# Tuning a nanobody against a DNA ligase BRCT domain

A tyrosine on one strand of the target offers a binder two kinds of chemistry: a hydroxyl for hydrogen bonding and an aromatic ring to lean against. The target is the BRCT domain of DNA ligase from Leptospira borgpetersenii serovar Hardjo-bovis, and the binder is a 119-residue nanobody. All structures and outcomes here are computed predictions about the interface, not measurements.

Target sequence: SDQQPFAGQSWCVTGSFENFQPRDKAMDLVVYYGGRKVSAVSSKTTHLLAGPGAGSKLEKANELGIVVYNEKQFLDLLKSLKINFKNTI

Starting nanobody: EVQLVESGGGLVQPGGSLRLSCAASGFTFSTALMSWVRQAPGKGLEWIGRIDGISKINYNPSLKSLVTISRDNSKNTLYLQMNSLRAEDTATYYCARIEADYDGLLQIWGQGTTVTVSS

Predicted starting complex, target first:
């Protein structure tokens, strides 16, 4: 993609999602639009996408100041960026 | 070149309020992940909060009742509102841009602005 709204961001995903099955489809969008997928919440993580069942990863994200989105907030973000994920990937 | 210039620091009485600004240039501000960090004299760095391009924020829990971070993407400006200031809030306050790359996180800092809380 020519647009890279996720450039400079590293996203981790945890929990379950209604609109992303498997959940890695959400991270595929992040990568497609210039971001990075990371497998752990760490000091190298900028954003966490957290569904139900997030548990200790959510707590760690808040300790590290990582920006946290739930599924609705992520969908709203995609809409604000004009990303129609059903047609993009 | 990325430039971040903080302003608005100064002397303030305990219980007072202060609004800091950070003027940004040299990058696309509207999508950038930004942060405020402070360093009290003789102490380590303490993060205050991070805000992404659409104003989703995570605050340091110990400070969130005292501070509000905001941004105006049309003016390429980041703000820190501080209220009910105490002597322990005396510090140099830095604006930072946070960017993830292949090697981890890159943070680019401004020069800082000094806030002194004293009678």
């Amino acid at each position: 993609s020519d647009q890279q709204p996720f450039a400079g961001q590293s996203w981790c995903v945890t929990g379950s999602f209604e609109n992303f099955q498997p959940r890695d489809k959400a991270m595929d969008l992040v990568v497609y639009y210039g971001g990075r997928k990371v497998s752990a919440v760490s000091s190298k993580t900028t954003h966490l996408l957290a569904g139900p069942g997030a548990g200790s990863k959510l707590e760690k994200a808040n300790e590290l100041g990582i920006v946290v989105y739930n599924e609705k907030q992520f969908l709203d973000l995609l809409k604000s960026l004009k990303i129609n994920f059903k047609n993009t990937i | 070149e990325v430039q971040l210039v903080e302003s608005g620091g100064g002397l303030v009485q305990p219980g007072g309020s202060l609004r800091l600004s950070c003027a940004a240039s040299g990058f696309t501000f509207s999508t950038a992940l930004m942060s405020w960090v402070r360093q009290a004299p003789g102490k380590g760095l303490e993060w205050i909060g991070r805000i992404d391009g659409i104003s989703k924020i995570n605050y340091n829990p110990s400070l969130k009742s005292l501070v509000t971070i905001s941004r105006d993407n049309s003016k390429n400006t980041l703000y820190l509102q501080m209220n009910s200031l105490r002597a322990e809030d005396t510090a140099t306050y830095y604006c930072a841009r946070i960017e993830a790359d292949y090697d981890g996180l890159l943070q680019i800092w401004g020069q800082g602005t000094t806030v002194t809380v004293s009678s």

Numbering runs sequentially along each chain, without an antibody scheme. That tyrosine is target Y69, and of the nanobody's three binding loops, CDR2 covers it and the nearby H47. CDR3 reaches target G8 to S10, R36, S43 and K44, while CDR1 meets target T46. Each mutant is compared with the parent, the best design so far.

## D52→E

Binder D52, in CDR2, hydrogen-bonds to target H47 and Y69. Lengthening it to glutamate is predicted to destabilize the complex severely, and the parent stays.

The mutant cannot be placed reliably on the target. Since the charge is unchanged, the likely problem is reach: an extra methylene may push the carboxylate past its partners.

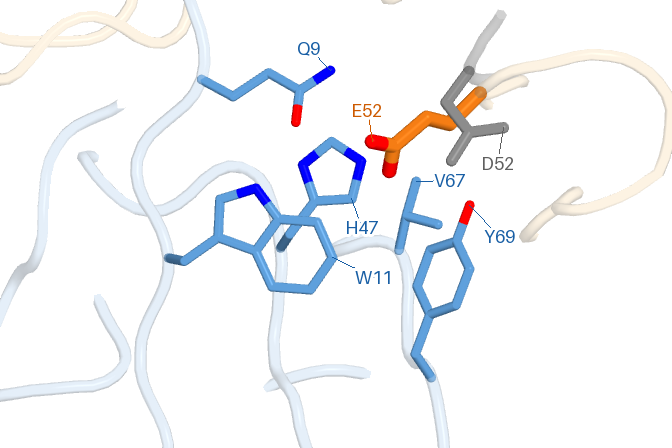
D52→E near target H47 and Y69, with the mutant laid onto the parent's pose, the old side chain gray, the new one orange and target residues blue. Dashes in these pictures mark polar contacts in a single prediction; the description keeps to bonds found in a majority of the models.

## A100→N

In CDR3, binder A100 makes a backbone-to-backbone hydrogen bond with target G8 and rests against Q9 and S10. Asparagine here is predicted to be very damaging and is dropped.

No dependable binding geometry emerges. Where the backbones approach so closely, a polar amide may be hard to accommodate.

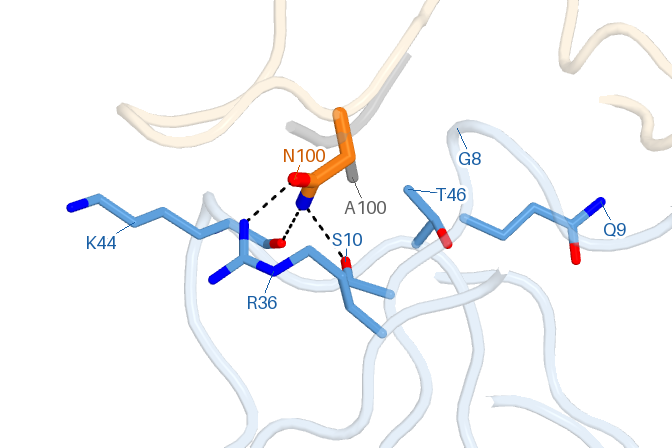
A100→N beside target G8, Q9 and S10.

## T31→N

Binder T31, in CDR1, only grazes target P5 and Q9. The swap is predicted to leave binding about the same, so threonine remains.

Asparagine brushes the same residues and target Q4. Trading one small polar group for another at the rim probably changes little.

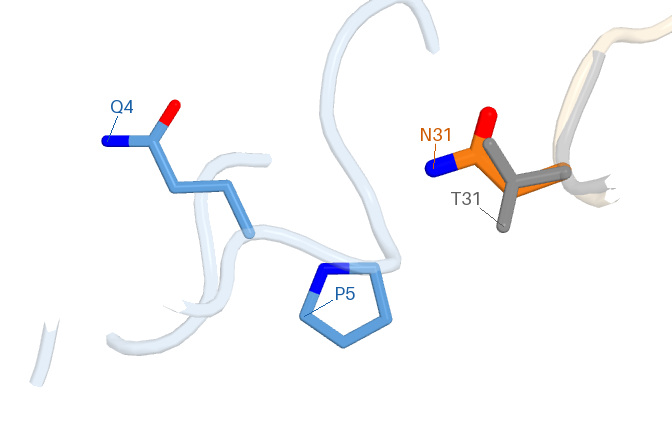
T31→N near target Q4 and P5.

## N58→Y

Binder N58, in CDR2, lies against target G65 and I66, hydrogen-bonding to N62 and the I66 backbone. Tyrosine is predicted to diminish binding sharply, and the parent stands.

The modelled complex is too uncertain to read contacts from. Plausibly, the large ring has no room against this target loop.

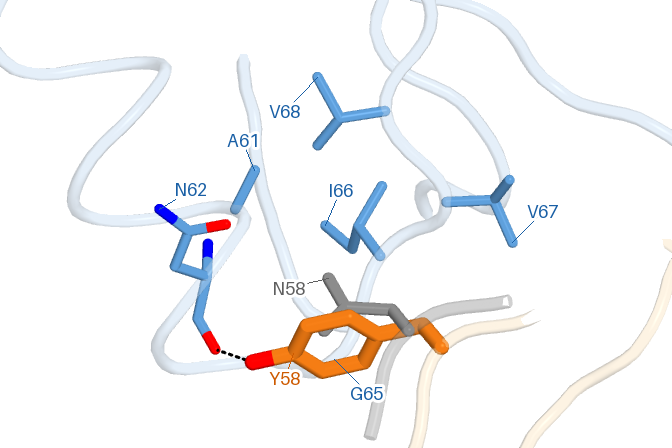
N58→Y by target N62, G65 and I66.

## L33→V/R50→S/Y102→L/L105→F

Binder L33 in CDR1 contacts target T46, and binder R50 in CDR2 skims target T45 and L64 to V67. In CDR3, Y102 leans on target R36, and L105 on target S43 and K44. Together, the swaps are predicted to destabilize the complex greatly, and none is kept.

The mutant finds no convincing placement. Reshaping all three loops may spoil the fit, but no single swap can be blamed.

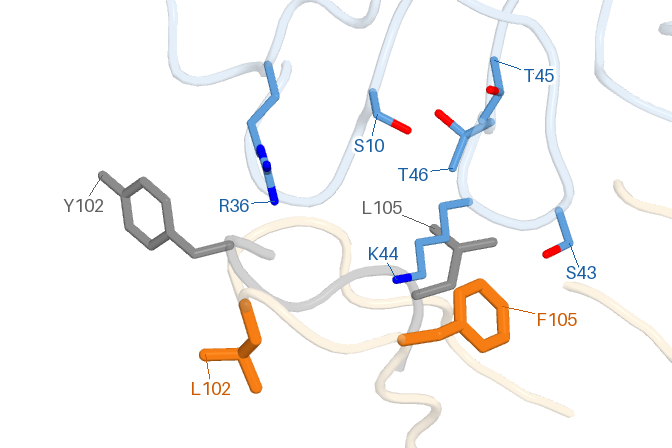
Y102→L/L105→F near target R36, S43 and K44.

## L33→F/E99→S/Y102→F/G104→K

Binder L33 and Y102 meet target T46 and R36, while in CDR3, E99 rests on target G8 and G104 just reaches target K44. This set is predicted to be highly damaging, leaving the parent in place.

There is no trustworthy arrangement to inspect. Crowding at binder position 33, or a new lysine beside target K44, could contribute, though neither is tested alone.

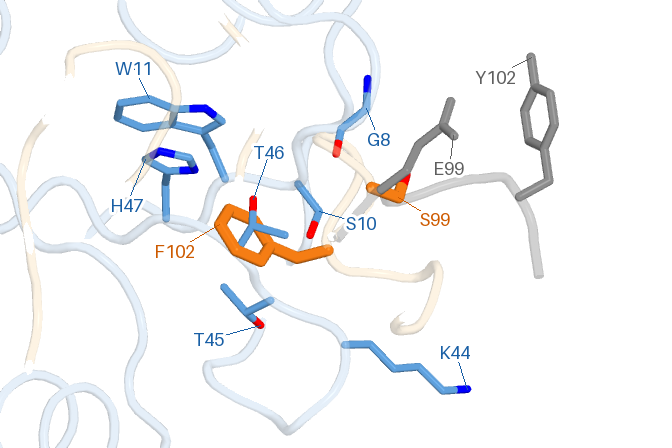
E99→S/Y102→F laid onto the parent's pose, with target G8, S10 and K44 to H47.

## K56→M

Binder K56, in CDR2, lies along target V67, Y69 and Q73 and hydrogen-bonds to the V68 backbone. Methionine is predicted to boost binding, and this mutant becomes the parent.

M56 keeps the contacts with target Y69 and Q73. The bond to V68 goes, as does one from the binder's D101 backbone to target R36. An uncharged chain probably suits the face of Y69 because it costs less than lysine to withdraw from water.

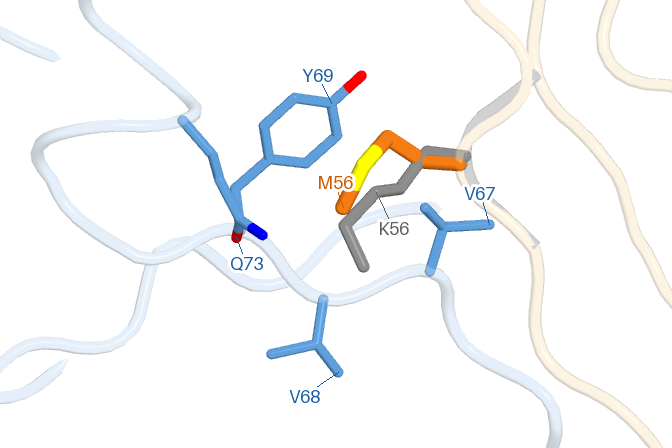
K56→M beside target V67, V68, Y69 and Q73.

## I54→V

Binder I54, also in CDR2, touches target Y69 and L77. Trimming it to valine is predicted to stabilize the complex, and the swap is carried forward.

V54 retains only the L77 contact, so the contacts do not explain the gain. Perhaps a smaller side chain lets its neighbors settle around Y69.

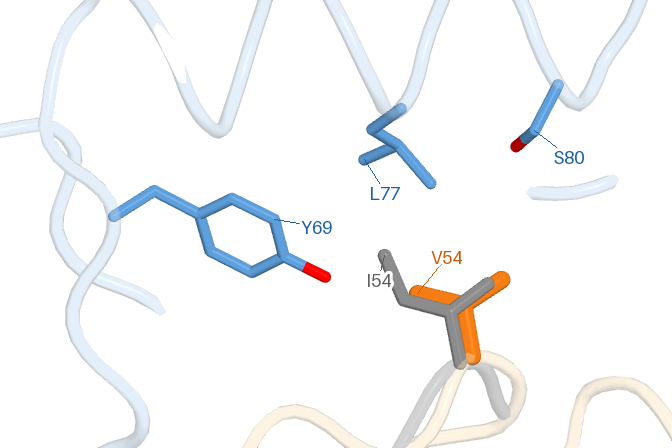
I54→V near target Y69, L77 and S80.

## T31→L/A100→V/D103→T/L105→I

Binder T31 grazes target P5 and Q9. In CDR3, A100 holds target G8 to S10, D103 brushes target K44, and L105 lies against target S43, K44 and T46. The combination is predicted to diminish binding greatly and is discarded.

Its position on the target is unresolved. A branched valine could disturb the close backbone pairing at G8, but the other swaps may matter too.

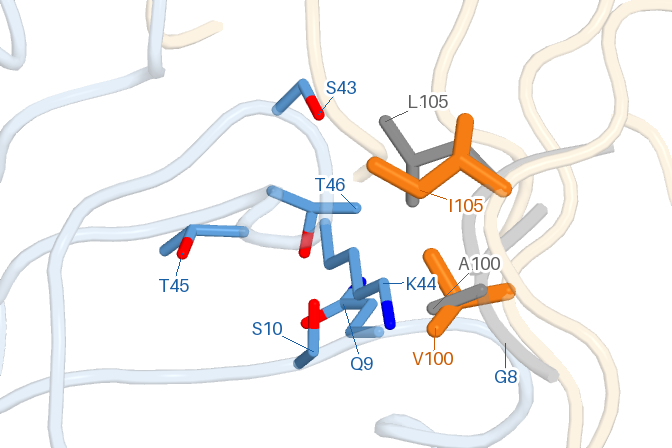
A100→V/L105→I laid onto the parent's pose, near target G8 to S10 and S43 to T46.

## G53→D/V54→L/M56→K/D101→S

In CDR2, G53 has no regular partner, V54 touches target L77, and M56 meets target Y69 and Q73. In CDR3, D101 lightly contacts target R36. These swaps are predicted to destabilize the complex heavily, so the parent is retained.

The nanobody shifts. Its new D53 takes over the hydrogen bonds to target H47 and Y69 from D52, and its N58 loses the bond to target N62. Binder L54 meets target V67 and Y69, while K56 and S101 make no lasting contact. The second aspartate may pull the loop out of register, although it is not tested separately.

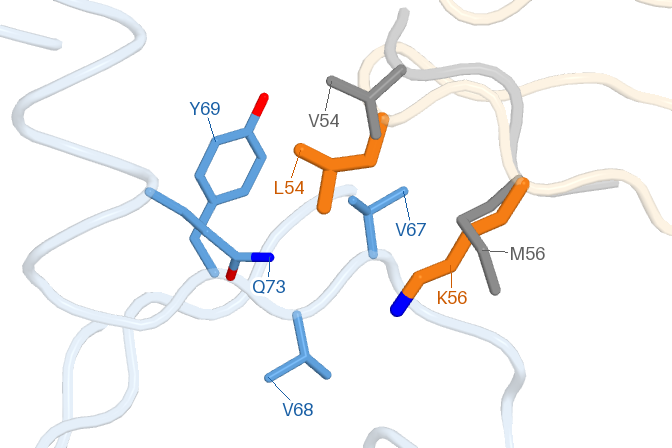
V54→L/M56→K near target V67, Y69 and Q73, with the parent laid onto the mutant's pose.

## T31→I

Binder T31 still sits at the fringe of target P5 and Q9. Isoleucine is predicted to be advantageous and joins the parent.

I31 lightly touches target Q4, P5, A7 and Q9. Elsewhere, binder R50 settles against target G65, and binder E99 eases away from target G8. A nonpolar side chain may suit the proline and alanine, though such faint contacts are thin evidence.

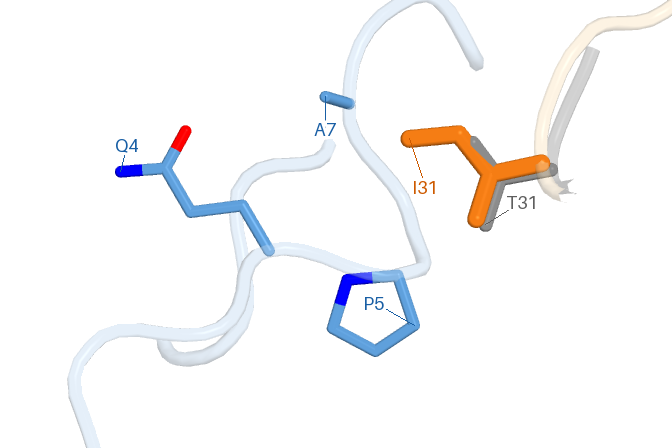
T31→I beside target Q4, P5 and A7.

## I57→T

Binder I57, in CDR2, has no consistent contact with the target. Threonine is predicted to be tolerated without benefit, and the parent is unchanged.

T57 finds no partner either, which probably explains the indifference.

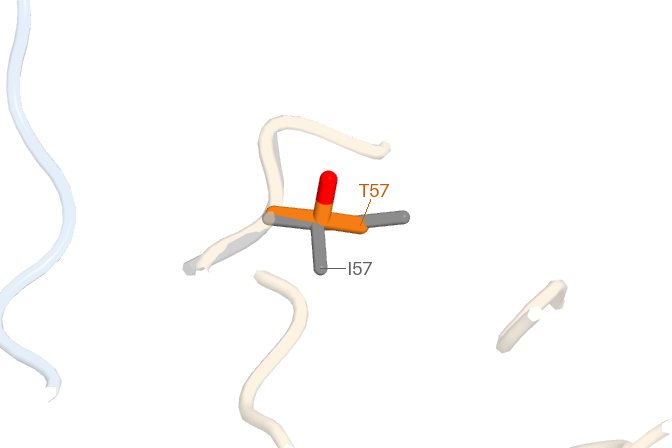
I57→T, with no target residue close enough to draw.

## D101→G

Binder D101 makes only glancing contact with target R36. Removing its side chain is predicted to diminish binding, so the swap is not kept.

The G101 backbone hydrogen-bonds to R36, and binder E99 returns to target G8, gains that do not explain the result. Glycine may make the loop floppier, and it also removes a negative charge near the arginine.

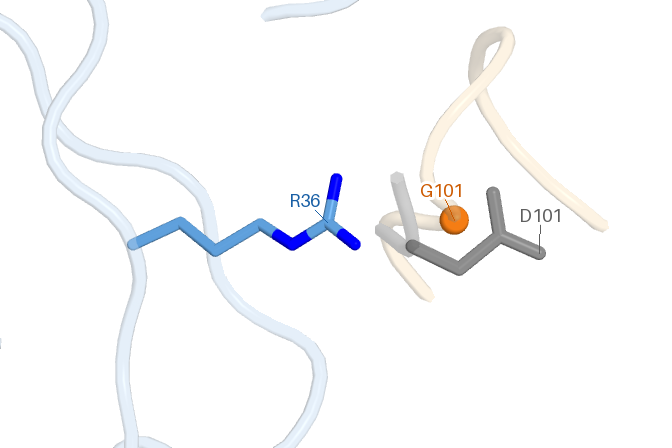
D101→G next to target R36.

## I57→T/E99→T/D101→T/Y102→D

Binder I57 sits clear of the target. In this parent, E99 only skims target G8, and D101 and Y102 only skim target R36. The set is predicted to stabilize the complex, and all four swaps pass into the new parent.

Binder D102 forms a salt bridge with R36, which also gains a hydrogen bond to the binder's A100 backbone. The threonines stay as peripheral as the residues they replace. A carboxylate placed to meet the positive arginine is the likeliest explanation, but no mutant isolates it.

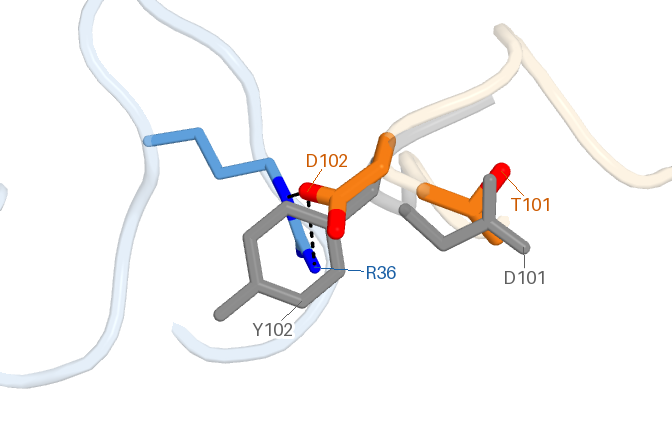
D101→T/Y102→D next to target R36.

## I31→R

Binder I31 brushes target Q4, P5, A7 and Q9. Arginine is predicted to be neutral for binding, and isoleucine stays.

R31 makes a salt bridge with target D2 and rests on P5, while binder N58 loses its packing against target I66. A salt bridge near a chain end, probably exposed and mobile, may earn too little to outweigh that loss.

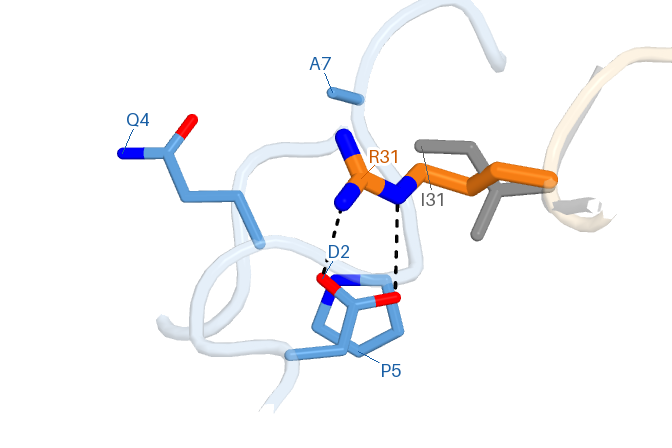
I31→R near target D2, Q4, P5 and A7.

## A100→H

Binder A100 now hydrogen-bonds through its backbone to target G8 and R36, and sits against Q9 and S10. Histidine is predicted to be damaging, so alanine is retained.

H100 keeps the G8 bond and presses on target G8, S10 and R36, but loses the R36 hydrogen bond and the Q9 contact. The ring probably disturbs a close fit that alanine allows. Size cannot be the whole story, since the smaller asparagine costs its own parent more.

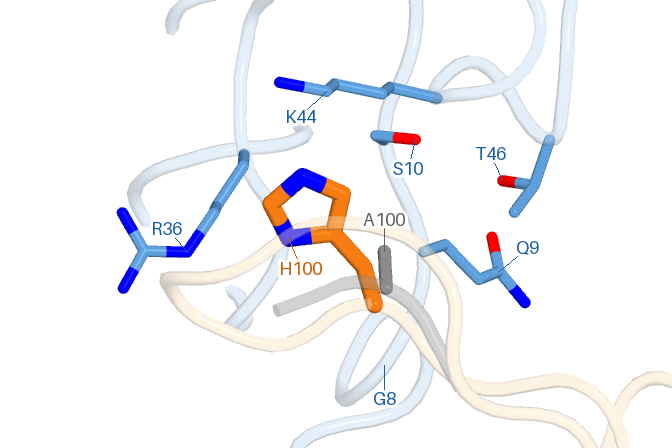
A100→H among target G8, Q9, S10 and R36.

## D52→L

Binder D52 still hydrogen-bonds to target H47 and Y69. Leucine is predicted to destabilize the complex drastically and is rejected.

No credible docking remains. Leucine branches like aspartate, but its side chain cannot accept hydrogen bonds. Taken with the glutamate mutant, this suggests that both polarity and length matter here.

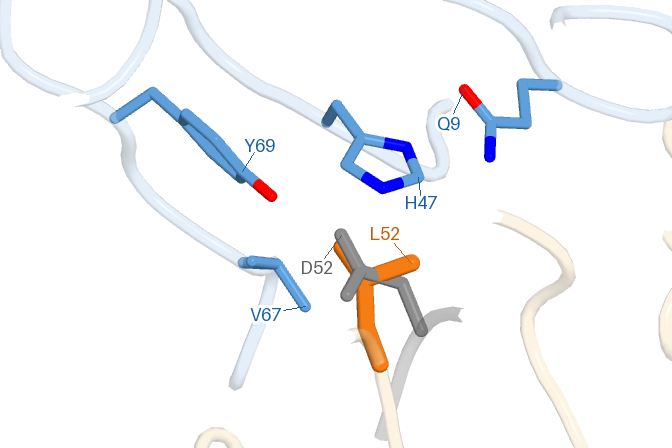
D52→L near target Q9, H47, V67 and Y69.

## N58→P

Binder N58 bonds to target N62 and the I66 backbone while lying against G65 and I66. Proline is predicted to be tolerated, with no clear gain, so the parent keeps asparagine.

P58 gives up those hydrogen bonds and nestles against target G65, I66 and V67. Binder R50 gains a hydrogen bond to the G65 backbone, and binder M56 reaches V67. These contacts may compensate, suggesting that compactness matters more here than any particular bond.

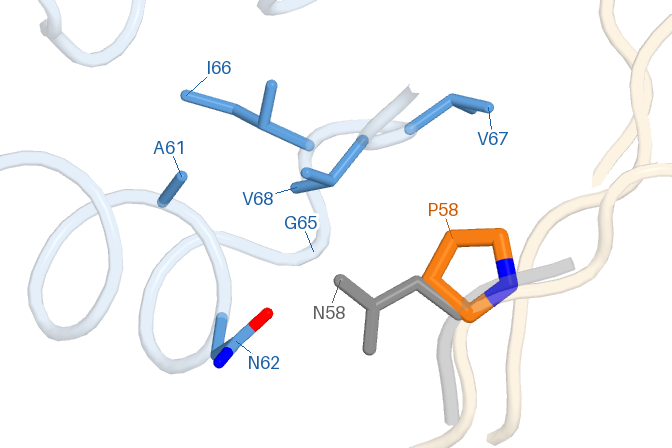
N58→P by target N62, G65, I66 and V67.

## The resulting design

The best design carries T31→I/I54→V/K56→M/I57→T/E99→T/D101→T/Y102→D. It is predicted to boost binding greatly over the start, and its interface is modelled with confidence.

Final nanobody: EVQLVESGGGLVQPGGSLRLSCAASGFTFSIALMSWVRQAPGKGLEWIGRIDGVSMTNYNPSLKSLVTISRDNSKNTLYLQMNSLRAEDTATYYCARITATDDGLLQIWGQGTTVTVSS

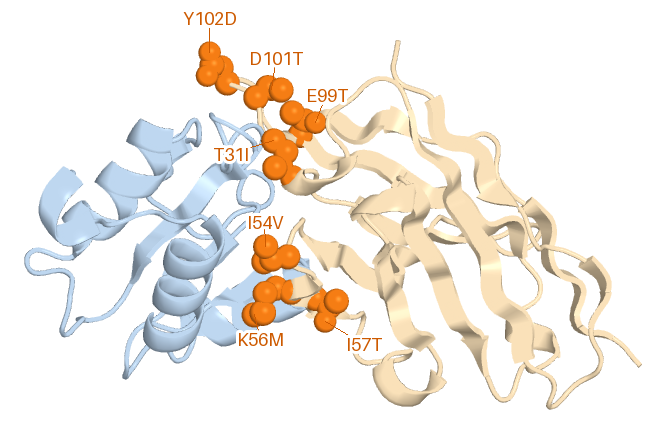
The final complex, with the target pale blue, the binder pale orange and side chains that differ from the start as orange spheres.

## What this target wants

The predictions favor an aspartate at binder position 52, hydrogen-bonded to target H47 and Y69, and an alanine at 100, whose backbone meets target G8 and R36. Around target Y69, Q73 and L77, they prefer modest nonpolar side chains: valine at binder 54 and methionine at 56. Binder position 58 suits a compact residue, either asparagine or proline.

At the edges, isoleucine is favored at binder 31. An aspartate at 102 facing target R36 also looks useful, though its support comes from a combined swap. Binder L33 and L105 cover target S43, K44 and T46, and are changed only in groups that fare badly, so keeping them is the cautious choice.

The predictions argue against a longer or nonpolar residue at binder 52, replacing the alanine at 100, a bulky ring at 58, glycine at 101 and, tentatively, a competing aspartate at 53. They also caution against judging a swap by its bonds alone: predicted binding can improve when a hydrogen bond is lost and stay flat when a salt bridge is gained.